# Reading an antibody interface on a CARD domain-containing protein

A surface that mixes acidic and basic side chains poses a chemical problem: a binder must replace the water around them, and a charge that attracts one residue may repel its neighbor. The target here, a CARD domain-containing protein from Ignisphaera aggregans, presents such a site across its helices and strands.

Target sequence: MVKRKRDRLSILFDILKALSEEPQNPTKLAVLVNMPYDRLKKILDELVEKGLLQYEEQGRVRIYSLSKDGCKVYEELRRVRKVLQDYGLLD

Starting antibody Fv: VH: EVQLVESGGGLVQPGGSLRLSCAASGFTFDDYFMVWVRQAPGKGLEWVAFISLYASVTYYADTMKGRFTISRDNSKNTLYLQMNSLRAEDTAVYYCTRDSYYKNILDVWGQGTLVTVSS VL: DIQMTQSPSSLSASVGDRVTITCSASSSVNNIYWYQQKPGKSPKPWIYRTSNLESGVPSRFSGSGSGTDFTLTISSLQPEDFATYYCQHDFNMKYTFGQGTKVEIK

Predicted structure:
């Protein structure tokens, strides 16, 4: 049985959307975006390096949030996705 | 020439409502995140609310949640703050300010509008 | 949420004095921001990303620090520097200000 994986853009959007609602520790974020923790952690590190996410330490736990650049990217992606959905080009 | 001008402040009874407006000029309003900050008489600065470019993302200080609503009309270059269920501790000068996200600083501030909540 | 505590709350100083204001965060932060406010006026942006002066800010001002402890320093206080200074941090587009430090003439 072949299982279909999310593409990179859909994964990015799911992460940004979850963080647009509330900052998250990586364990809770993994549940919210339905992704294994180890895979999510690599993506989070990449997004922080690229300046779309940021984190602060609360005790021994990182709390991730959108940077302002990440918020801008999320808002633009949200608008583009809506247009494509209205045309039936995106699920 | 970059300017923010607040209006709509005044005297209101506890439990009442007010709508503040902030008129923006001299810059492309749609390109900036907008923020409300307040200052009670003789006190420090307190953040109230944040709104993204197209209002998809808004955040509020915990003490304002459920009572205040930030909004924007990009076609009118205007930011709004709807304040409901006002309390005496909401008495303050309310500033409209622009977030310069490249520098991450609130770089342009209006002159403020005074809200007084008193019997 | 992170709390920002400024010290002192107020100070009196003479023209020419070296003045240092501190801002302490309840946990580690990447950067902080400073604003100057004169009585009856709106705050002005002053220092961004801990150590970068805004345009028009005199070179006698400097910002420094990391982790939880940050400072604003005026190397030689001038008459126009008597004001209240606020530090600020933001995370997730939520903003926290220190309570302010009032710098007064002695």
């Amino acid at each position: 049985m072949v299982k279909r994986k999310r593409d990179r853009l859909s994964i990015l959007f799911d992460i940004l959307k979850a963080l647009s609602e509330e900052p998250q520790n990586p364990t809770k974020l993994a549940v919210l975006v339905n992704m294994p923790y180890d895979r999510l952690k690599k993506i989070l590190d990449e997004l922080v390096e690229k300046g779309l996410l940021q984190y602060e330490e609360q005790g021994r736990v990182r709390i991730y949030s959108l940077s302002k650049d990440g918020c801008k990217v999320y808002e633009e992606l949200r608008r583009v996705r809506k247009v494509l959905q209205d045309y039936g080009l995106l699920d | 020439e970059v300017q923010l001008v607040e209006s709509g402040g005044g005297l209101v009874q506890p439990g009442g409502s007010l709508r503040l407006s902030c008129a923006a000029s001299g810059f492309t309003f749609d390109d900036y995140f907008m923020v409300w900050v307040r200052q009670a008489p003789g006190k420090g600065l307190e953040w109230v609310a944040f709104i993204s470019l197209y209002a998809s993302v808004t955040y509020y200080a915990d003490t304002m949640k459920g009572r205040f609503t930030i909004s924007r009309d990009n076609s009118k270059n205007t930011l709004y703050l709807q304040m409901n269920s006002l309390r005496a501790e909401d008495t303050a000068v309310y500033y409209c300010t622009r977030d310069s996200y490249y520098k991450n600083i609130l770089d342009v501030w209006g002159q403020g509008t005074l809200v007084t909540v008193s019997s | 949420d992170i709390q920002m505590t400024q010290s002192p709350s107020s100070l009196s100083a003479s023209v020419g004095d070296r003045v240092t204001i501190t801002c302490s965060a309840s946990s580690s932060v990447n950067n902080i921001y400073w604003y100057q406010q004169k009585p009856g006026k709106s705050p002005k942006p002053w220092i961004y990303r801990t150590s970068n002066l805004e345009s028009g800010v005199p070179s006698r001002f400097s910002g420094s620090g990391s982790g939880t402890d940050f400072t604003l320093t005026i190397s030689s206080l001038q008459p126009e520097d008597f004001a209240t200074y606020y530090c600020q941090h933001d995370f997730n587009m939520k903003y926290t200000f220190g309570q302010g430090t009032k710098v007064e003439i002695k």

Binder residues are marked HC (heavy chain) or LC (light chain), and unmarked residues belong to the target. Numbering is sequential along each chain and follows no antibody scheme. All structures and binding outcomes here come from computation, and none is measured. Each mutant is made from, and compared with, the best design so far, called the working design.

## 1. HC L53A, HC N104D and LC F91Y

HC Leu53 rests on Lys72, HC Asn104 grazes Lys68, and LC Phe91 covers Pro23 and a strand patch that includes Gln54, Glu56 and Ile63. What follows when all three change?

The mutant is predicted to bind more weakly. HC Ala53 leaves Lys72, HC Asp104 meets Lys68 without a salt bridge, and LC Tyr91 trades some packing for hydrogen bonds to the target backbone. Lost packing may contribute, but no single mutation can be blamed.

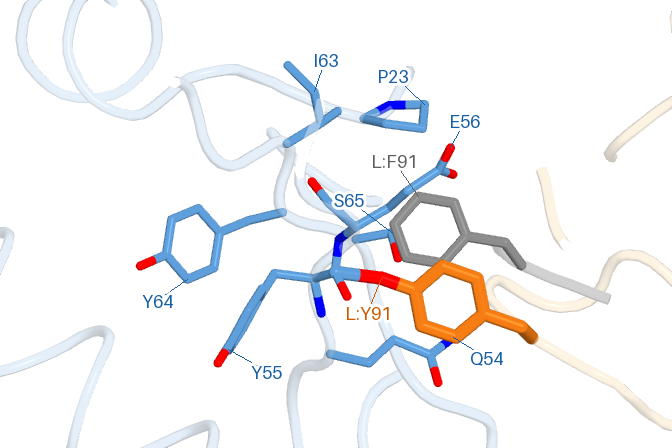
LC F91Y near Gln54, Tyr55 and Glu56, with the old side chain gray, the new one orange and target residues blue. Only one of the repeated predictions is pictured each time, with dashes for its possible hydrogen bonds; the text follows the consensus of the predictions, so the two can differ.

## 2. LC F91Q

Can glutamine stand in for the LC Phe91 ring on Pro23 and the strands?

Predicted binding weakens. LC Gln91 only brushes Gln54 and Tyr55, although LC Asn92 gains hydrogen bonds to Glu56 and Ser65. These apparently cannot repay the loss of a broad aromatic surface.

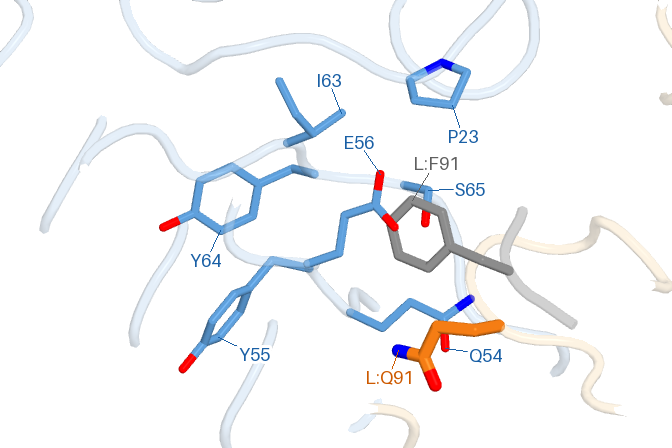
LC F91Q beside Pro23, Gln54 and Tyr55.

## 3. HC L53H, HC Y101W and LC D90Q

HC Leu53 touches Lys72, HC Tyr101 hydrogen-bonds to it while contacting Lys68 and Asp69, and LC Asp90 forms a salt bridge with Lys68. How do their replacements fare?

The model predicts much weaker binding. Both new rings lie against Lys72, but the tyrosine's hydrogen bond, the salt bridge and the HC 53 backbone bond to Glu75 disappear. Poorer pairing of these charged residues is a likely cause.

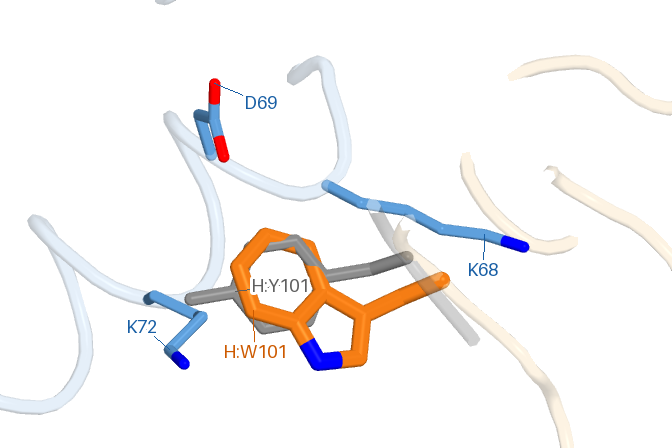
HC Y101W with Lys68, Asp69 and Lys72.

## 4. HC L53I, HC S56L and LC F91L

HC Leu53 contacts Lys72, HC Ser56 hydrogen-bonds to Glu75 and Arg78, and LC Phe91 spans the strands. What do these aliphatic substitutions do?

They are predicted to weaken binding. HC Ile53 loses Lys72, HC Leu56 has no hydroxyl to offer, and LC Leu91 keeps only Gln54 and Glu56. Polar bonding and packing probably both suffer.

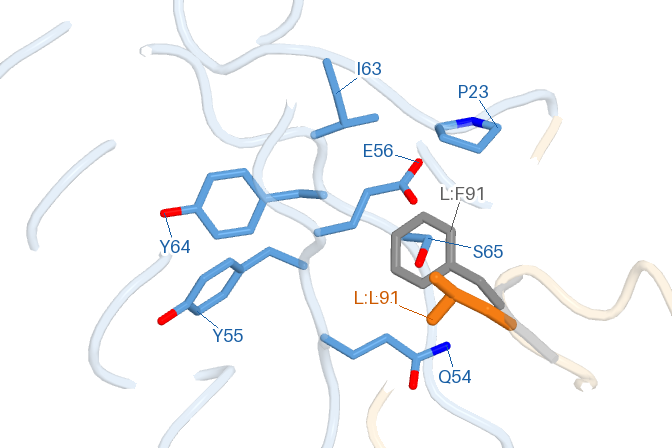
LC F91L near Gln54, Glu56 and Ile63.

## 5. LC F91K, LC N92H and LC M93T

Beside LC Phe91 on the strands, LC Asn92 touches Pro23 and Ser65, and LC Met93 lies on Lys68 and Cys71. What comes of rewriting this stretch?

This mutant is expected to bind more weakly. LC His92 and LC Thr93 find new hydrogen bonds, but LC Lys91 hardly reaches the target and the methionine's contacts vanish. Removing two large nonpolar side chains may outweigh the polar gains.

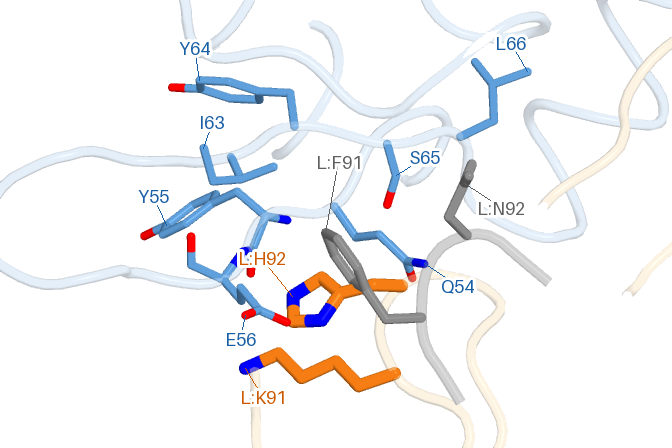
LC N92H and LC F91K along Gln54, Tyr55 and Glu56.

## 6. HC N104D, LC D90E and LC F91Y

HC Asn104 skims Lys68, LC Asp90 pairs with its charge, and LC Phe91 sits on the strands. How does this combination behave?

It is predicted to bind more tightly and becomes the working design. HC Asp104 forms a salt bridge with Lys68, LC Glu90 lies against that lysine, and LC Tyr91 bonds to the backbone of Tyr55 and Glu56. Mutant 1 shares two of these mutations, so context matters. Perhaps the longer glutamate lets the acids fit better around Lys68.

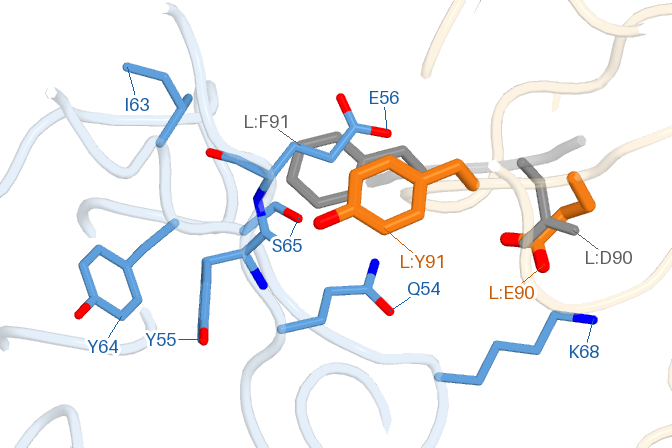
LC F91Y and LC D90E with Tyr55, Glu56 and Lys68.

## 7. HC L53A

HC Leu53 meets Lys72 with its side chain and Glu75 with its backbone. What does trimming it do?

Predicted binding is essentially unchanged, and the working design keeps leucine. Alanine gives up Lys72 but preserves the backbone hydrogen bond, suggesting that the side-chain contact is worth little.

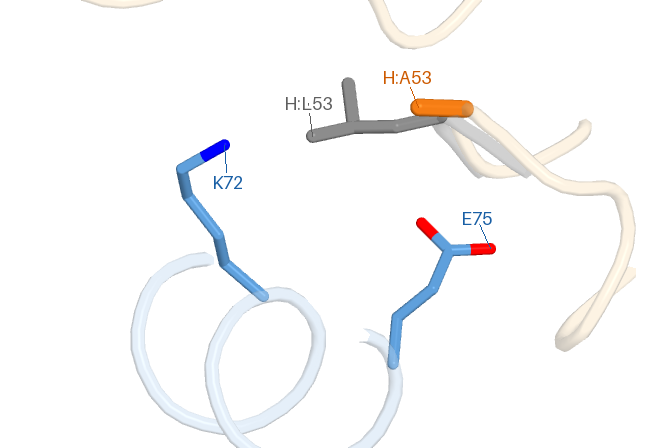
HC L53A beside Lys72 and Glu75.

## 8. HC A55G

HC Ala55 hydrogen-bonds to Glu75 through its backbone. Does its methyl group matter?

Without it, the antibody is predicted to bind more tightly, so glycine is carried forward. The backbone bond remains, and neighboring HC Tyr54 gains a hydrogen bond to Arg79. Glycine's wider range of backbone angles may let the loop settle against the helix.

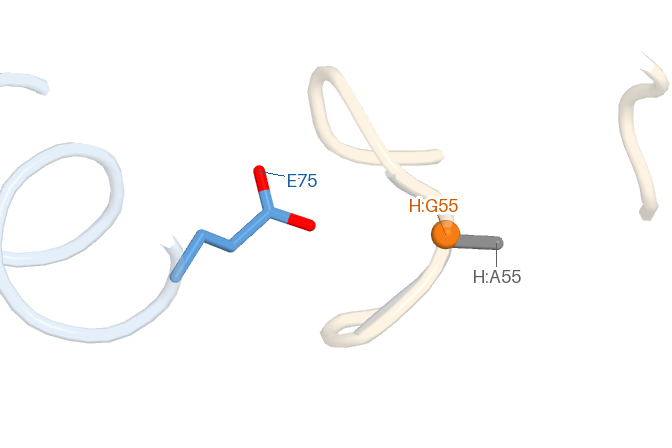
HC A55G next to Glu75.

## 9. HC S52N, HC Y54R and HC Y101L

HC Ser52 hydrogen-bonds to Glu75, HC Tyr54 engages Glu75 and Arg79, and HC Tyr101 contacts Asp69 and Lys72. What happens when they are exchanged together?

Much weaker binding is predicted, and the antibody shifts on the target. HC Asn52 has no stable contact, while HC Arg54 pairs with Glu75 but approaches the like charge of Arg78. New salt bridges apparently fail to replace the loop's lost hydrogen bonds to Glu75.

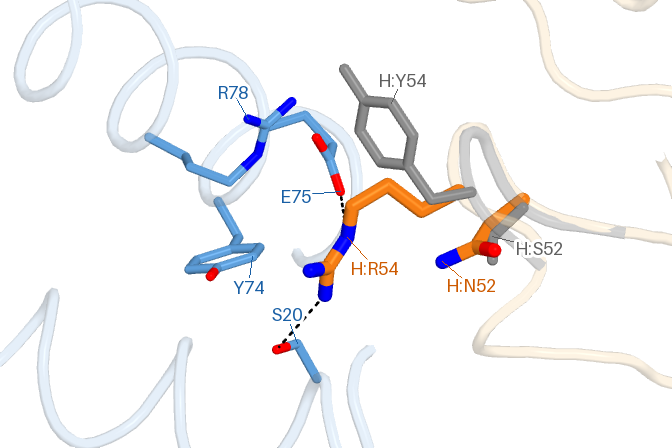
HC Y54R and HC S52N near Glu75 and Arg78, with the old binder overlaid on the new pose.

## 10. HC S52H, HC S56Y and HC V57I

HC Ser52 and HC Ser56 both hydrogen-bond to Glu75, and HC Val57 nestles against Cys71 and Tyr74. What is the effect of enlarging all three?

The mutant is computed to bind far more weakly. HC His52 touches Cys71 and Glu75 without the serine's hydrogen bond, and HC Tyr56 and HC Ile57 make only glancing contact. The added bulk probably spoils the loop's close fit around Glu75.

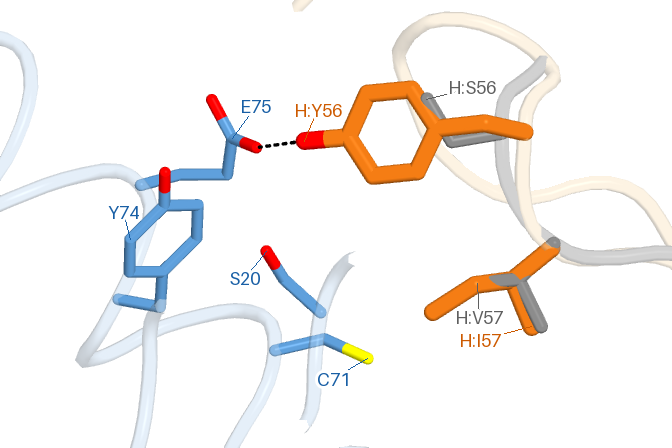
HC S56Y and HC V57I near Ser20, Cys71 and Glu75, with the old binder overlaid on the new pose.

## 11. HC S56D

HC Ser56 hydrogen-bonds to both acidic Glu75 and basic Arg78. How does a negative charge fare between them?

Binding is predicted to be much weaker. HC Asp56 gains a salt bridge to Arg78 but sits close to Glu75. In this setting, repulsion and the loss of the hydroxyl seem to cost more than the bridge returns.

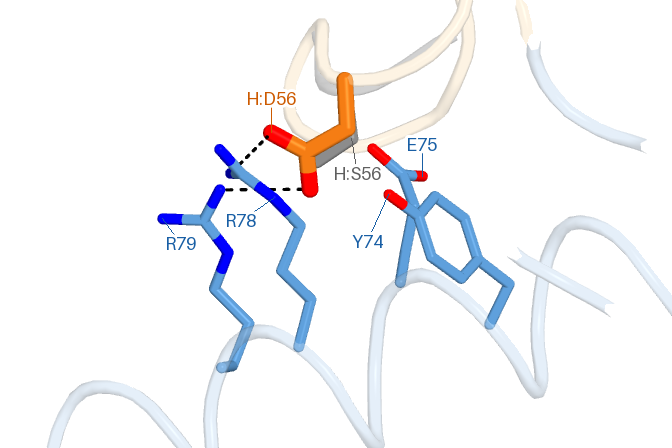
HC S56D with Glu75 and Arg78.

## 12. HC L53A, HC S56D and LC K94R

HC Leu53 leans on Lys72, HC Ser56 links Glu75 and Arg78, and LC Lys94 has no lasting target contact. What results from changing them together?

The mutant is predicted to bind more tightly, and all three mutations enter the working design. HC Asp56 again pairs with Arg78 close to Glu75, HC Ala53 keeps its backbone bond, and LC Arg94 just brushes Pro23. HC Tyr54 gains a hydrogen bond and packing with Glu76, and HC Tyr59 settles against Ser20.

Since HC L53A alone is neutral and HC S56D alone very unfavorable, the mutations appear to depend on one another. The added contacts may help, but they do not fully explain the reversal.

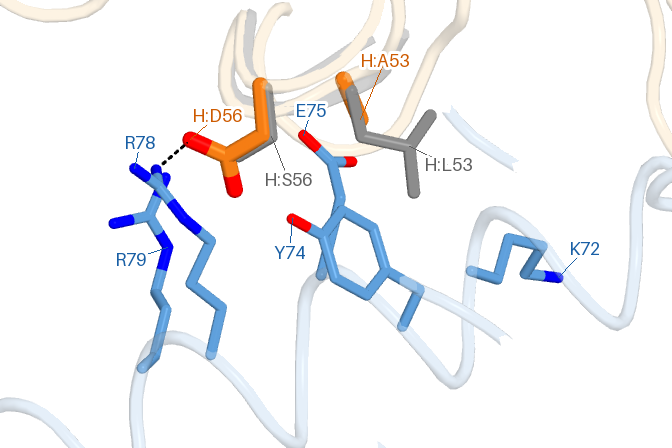
HC S56D and HC L53A with Lys72, Glu75 and Arg78.

## 13. HC Y54Q, HC D56Q and LC N92L

HC Tyr54 covers Glu75, Glu76 and Arg79, HC Asp56 pairs with Arg78, and LC Asn92 touches Ser65. How do two glutamines and a leucine compare?

They give far weaker predicted binding. HC Gln54 holds only Glu75, and HC Gln56 replaces the salt bridge with a hydrogen bond. LC Leu92 spreads across the strands, apparently without making up for the losses on the helix.

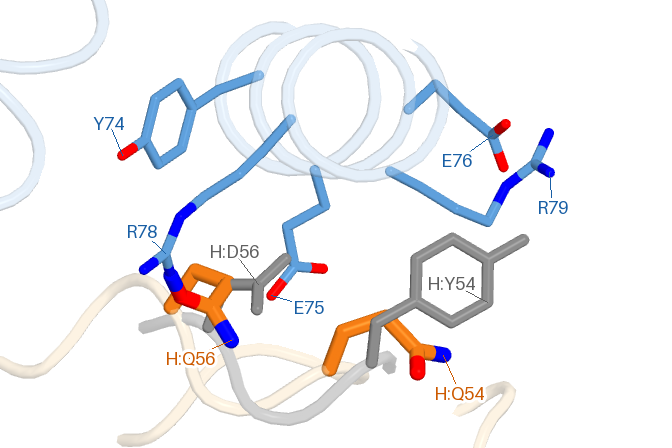
HC D56Q and HC Y54Q near Glu75, Glu76, Arg78 and Arg79.

## 14. HC D56N, LC N92Q and LC Y95S

HC Asp56 bridges to Arg78, LC Asn92 rests on Ser65, and LC Tyr95 grazes Lys68. Where does this set of mutations lead?

The antibody is expected to bind much more weakly. LC Gln92 adds a hydrogen bond to Ser65, but neutral HC Asn56 cannot form the salt bridge, and LC Glu90 loses the one it makes with Lys68 in the working design. Both losses may count, and LC Tyr95 may support its loop indirectly.

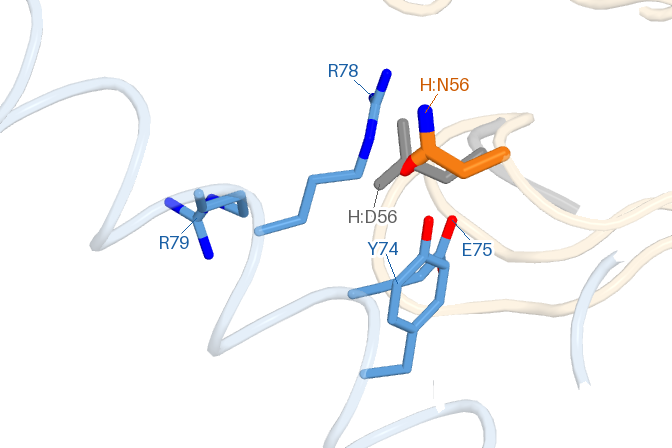
HC D56N beside Glu75 and Arg78.

## 15. HC D56S, LC E90P and LC N92F

HC Asp56 and LC Glu90 pair with Arg78 and Lys68 respectively, while LC Asn92 contacts Ser65. What if serine returns alongside a proline and a phenylalanine?

Modelled binding is weaker. Both salt bridges go, and HC Tyr54 lets go of Glu76. LC Phe92 lies broadly over Pro23 and the strands, which seems insufficient compensation.

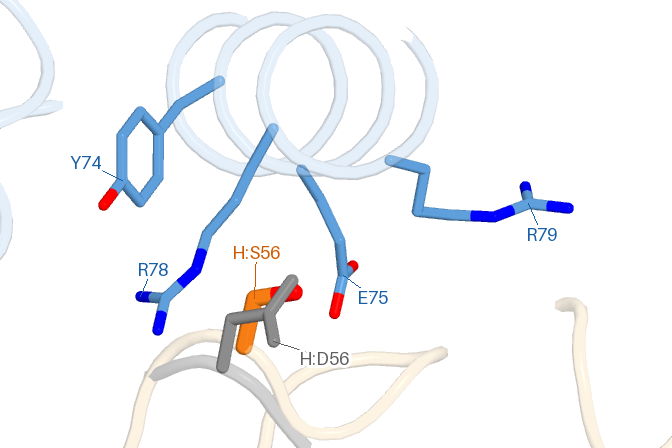
HC D56S near Glu75 and Arg78.

## 16. HC G55E, HC D104P and LC R94V

HC Gly55 bonds to Glu75 through its backbone, HC Asp104 pairs with Lys68, and LC Arg94 lightly touches Pro23. How does the interface respond to replacing them?

The mutant is predicted to bind far more weakly. HC Glu55 keeps the backbone bond, but HC Pro104 forfeits the salt bridge, LC Val94 makes no stable contact, and HC Tyr54 loses Glu76. Lost charge pairing and reduced backbone freedom are plausible causes.

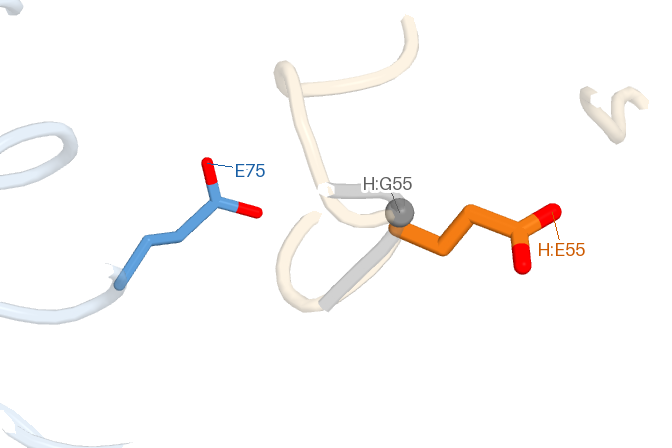
HC G55E beside Glu75.

## What this target wants from a binder

The best design is mutant 12, predicted to bind far more tightly than the starting antibody. It carries HC L53A, A55G, S56D and N104D, with LC D90E, F91Y and K94R.

Final sequence: VH: EVQLVESGGGLVQPGGSLRLSCAASGFTFDDYFMVWVRQAPGKGLEWVAFISAYGDVTYYADTMKGRFTISRDNSKNTLYLQMNSLRAEDTAVYYCTRDSYYKDILDVWGQGTLVTVSS VL: DIQMTQSPSSLSASVGDRVTITCSASSSVNNIYWYQQKPGKSPKPWIYRTSNLESGVPSRFSGSGSGTDFTLTISSLQPEDFATYYCQHEYNMRYTFGQGTKVEIK

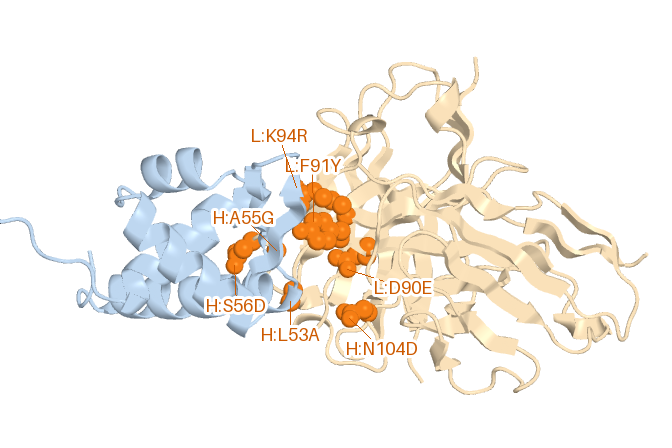
The final complex, with the target pale blue, the binder pale orange and side chains that differ from the start as orange spheres.

The predictions favor a compact loop around Glu75, holding it through the HC Ser52 hydroxyl and the backbone of HC 53 to 56. Glycine suits HC 55, leucine or alanine serves at HC 53, and tyrosine at HC 54 reaches Glu76 and Arg79. Aspartate at HC 56 pairs with Arg78, but is favored only in the company of HC L53A and LC K94R.

They also favor acids around Lys68, at HC 99, HC 104 and LC 90, and an aromatic ring at LC 91 against the strands. HC Phe33, HC Val57 and LC Met93 supply nonpolar packing around Cys71, and HC Tyr101 lies on Lys72, although none of these four is tested alone.

The predictions disfavor crowding the Glu75 loop, stripping acidic partners from Lys68, and replacing the ring at LC 91 or HC 54 with a flexible side chain. Much of this evidence comes from combined mutations, so each preference is best read together with its neighbors: a new salt bridge or a wider contact does not by itself ensure tighter predicted binding.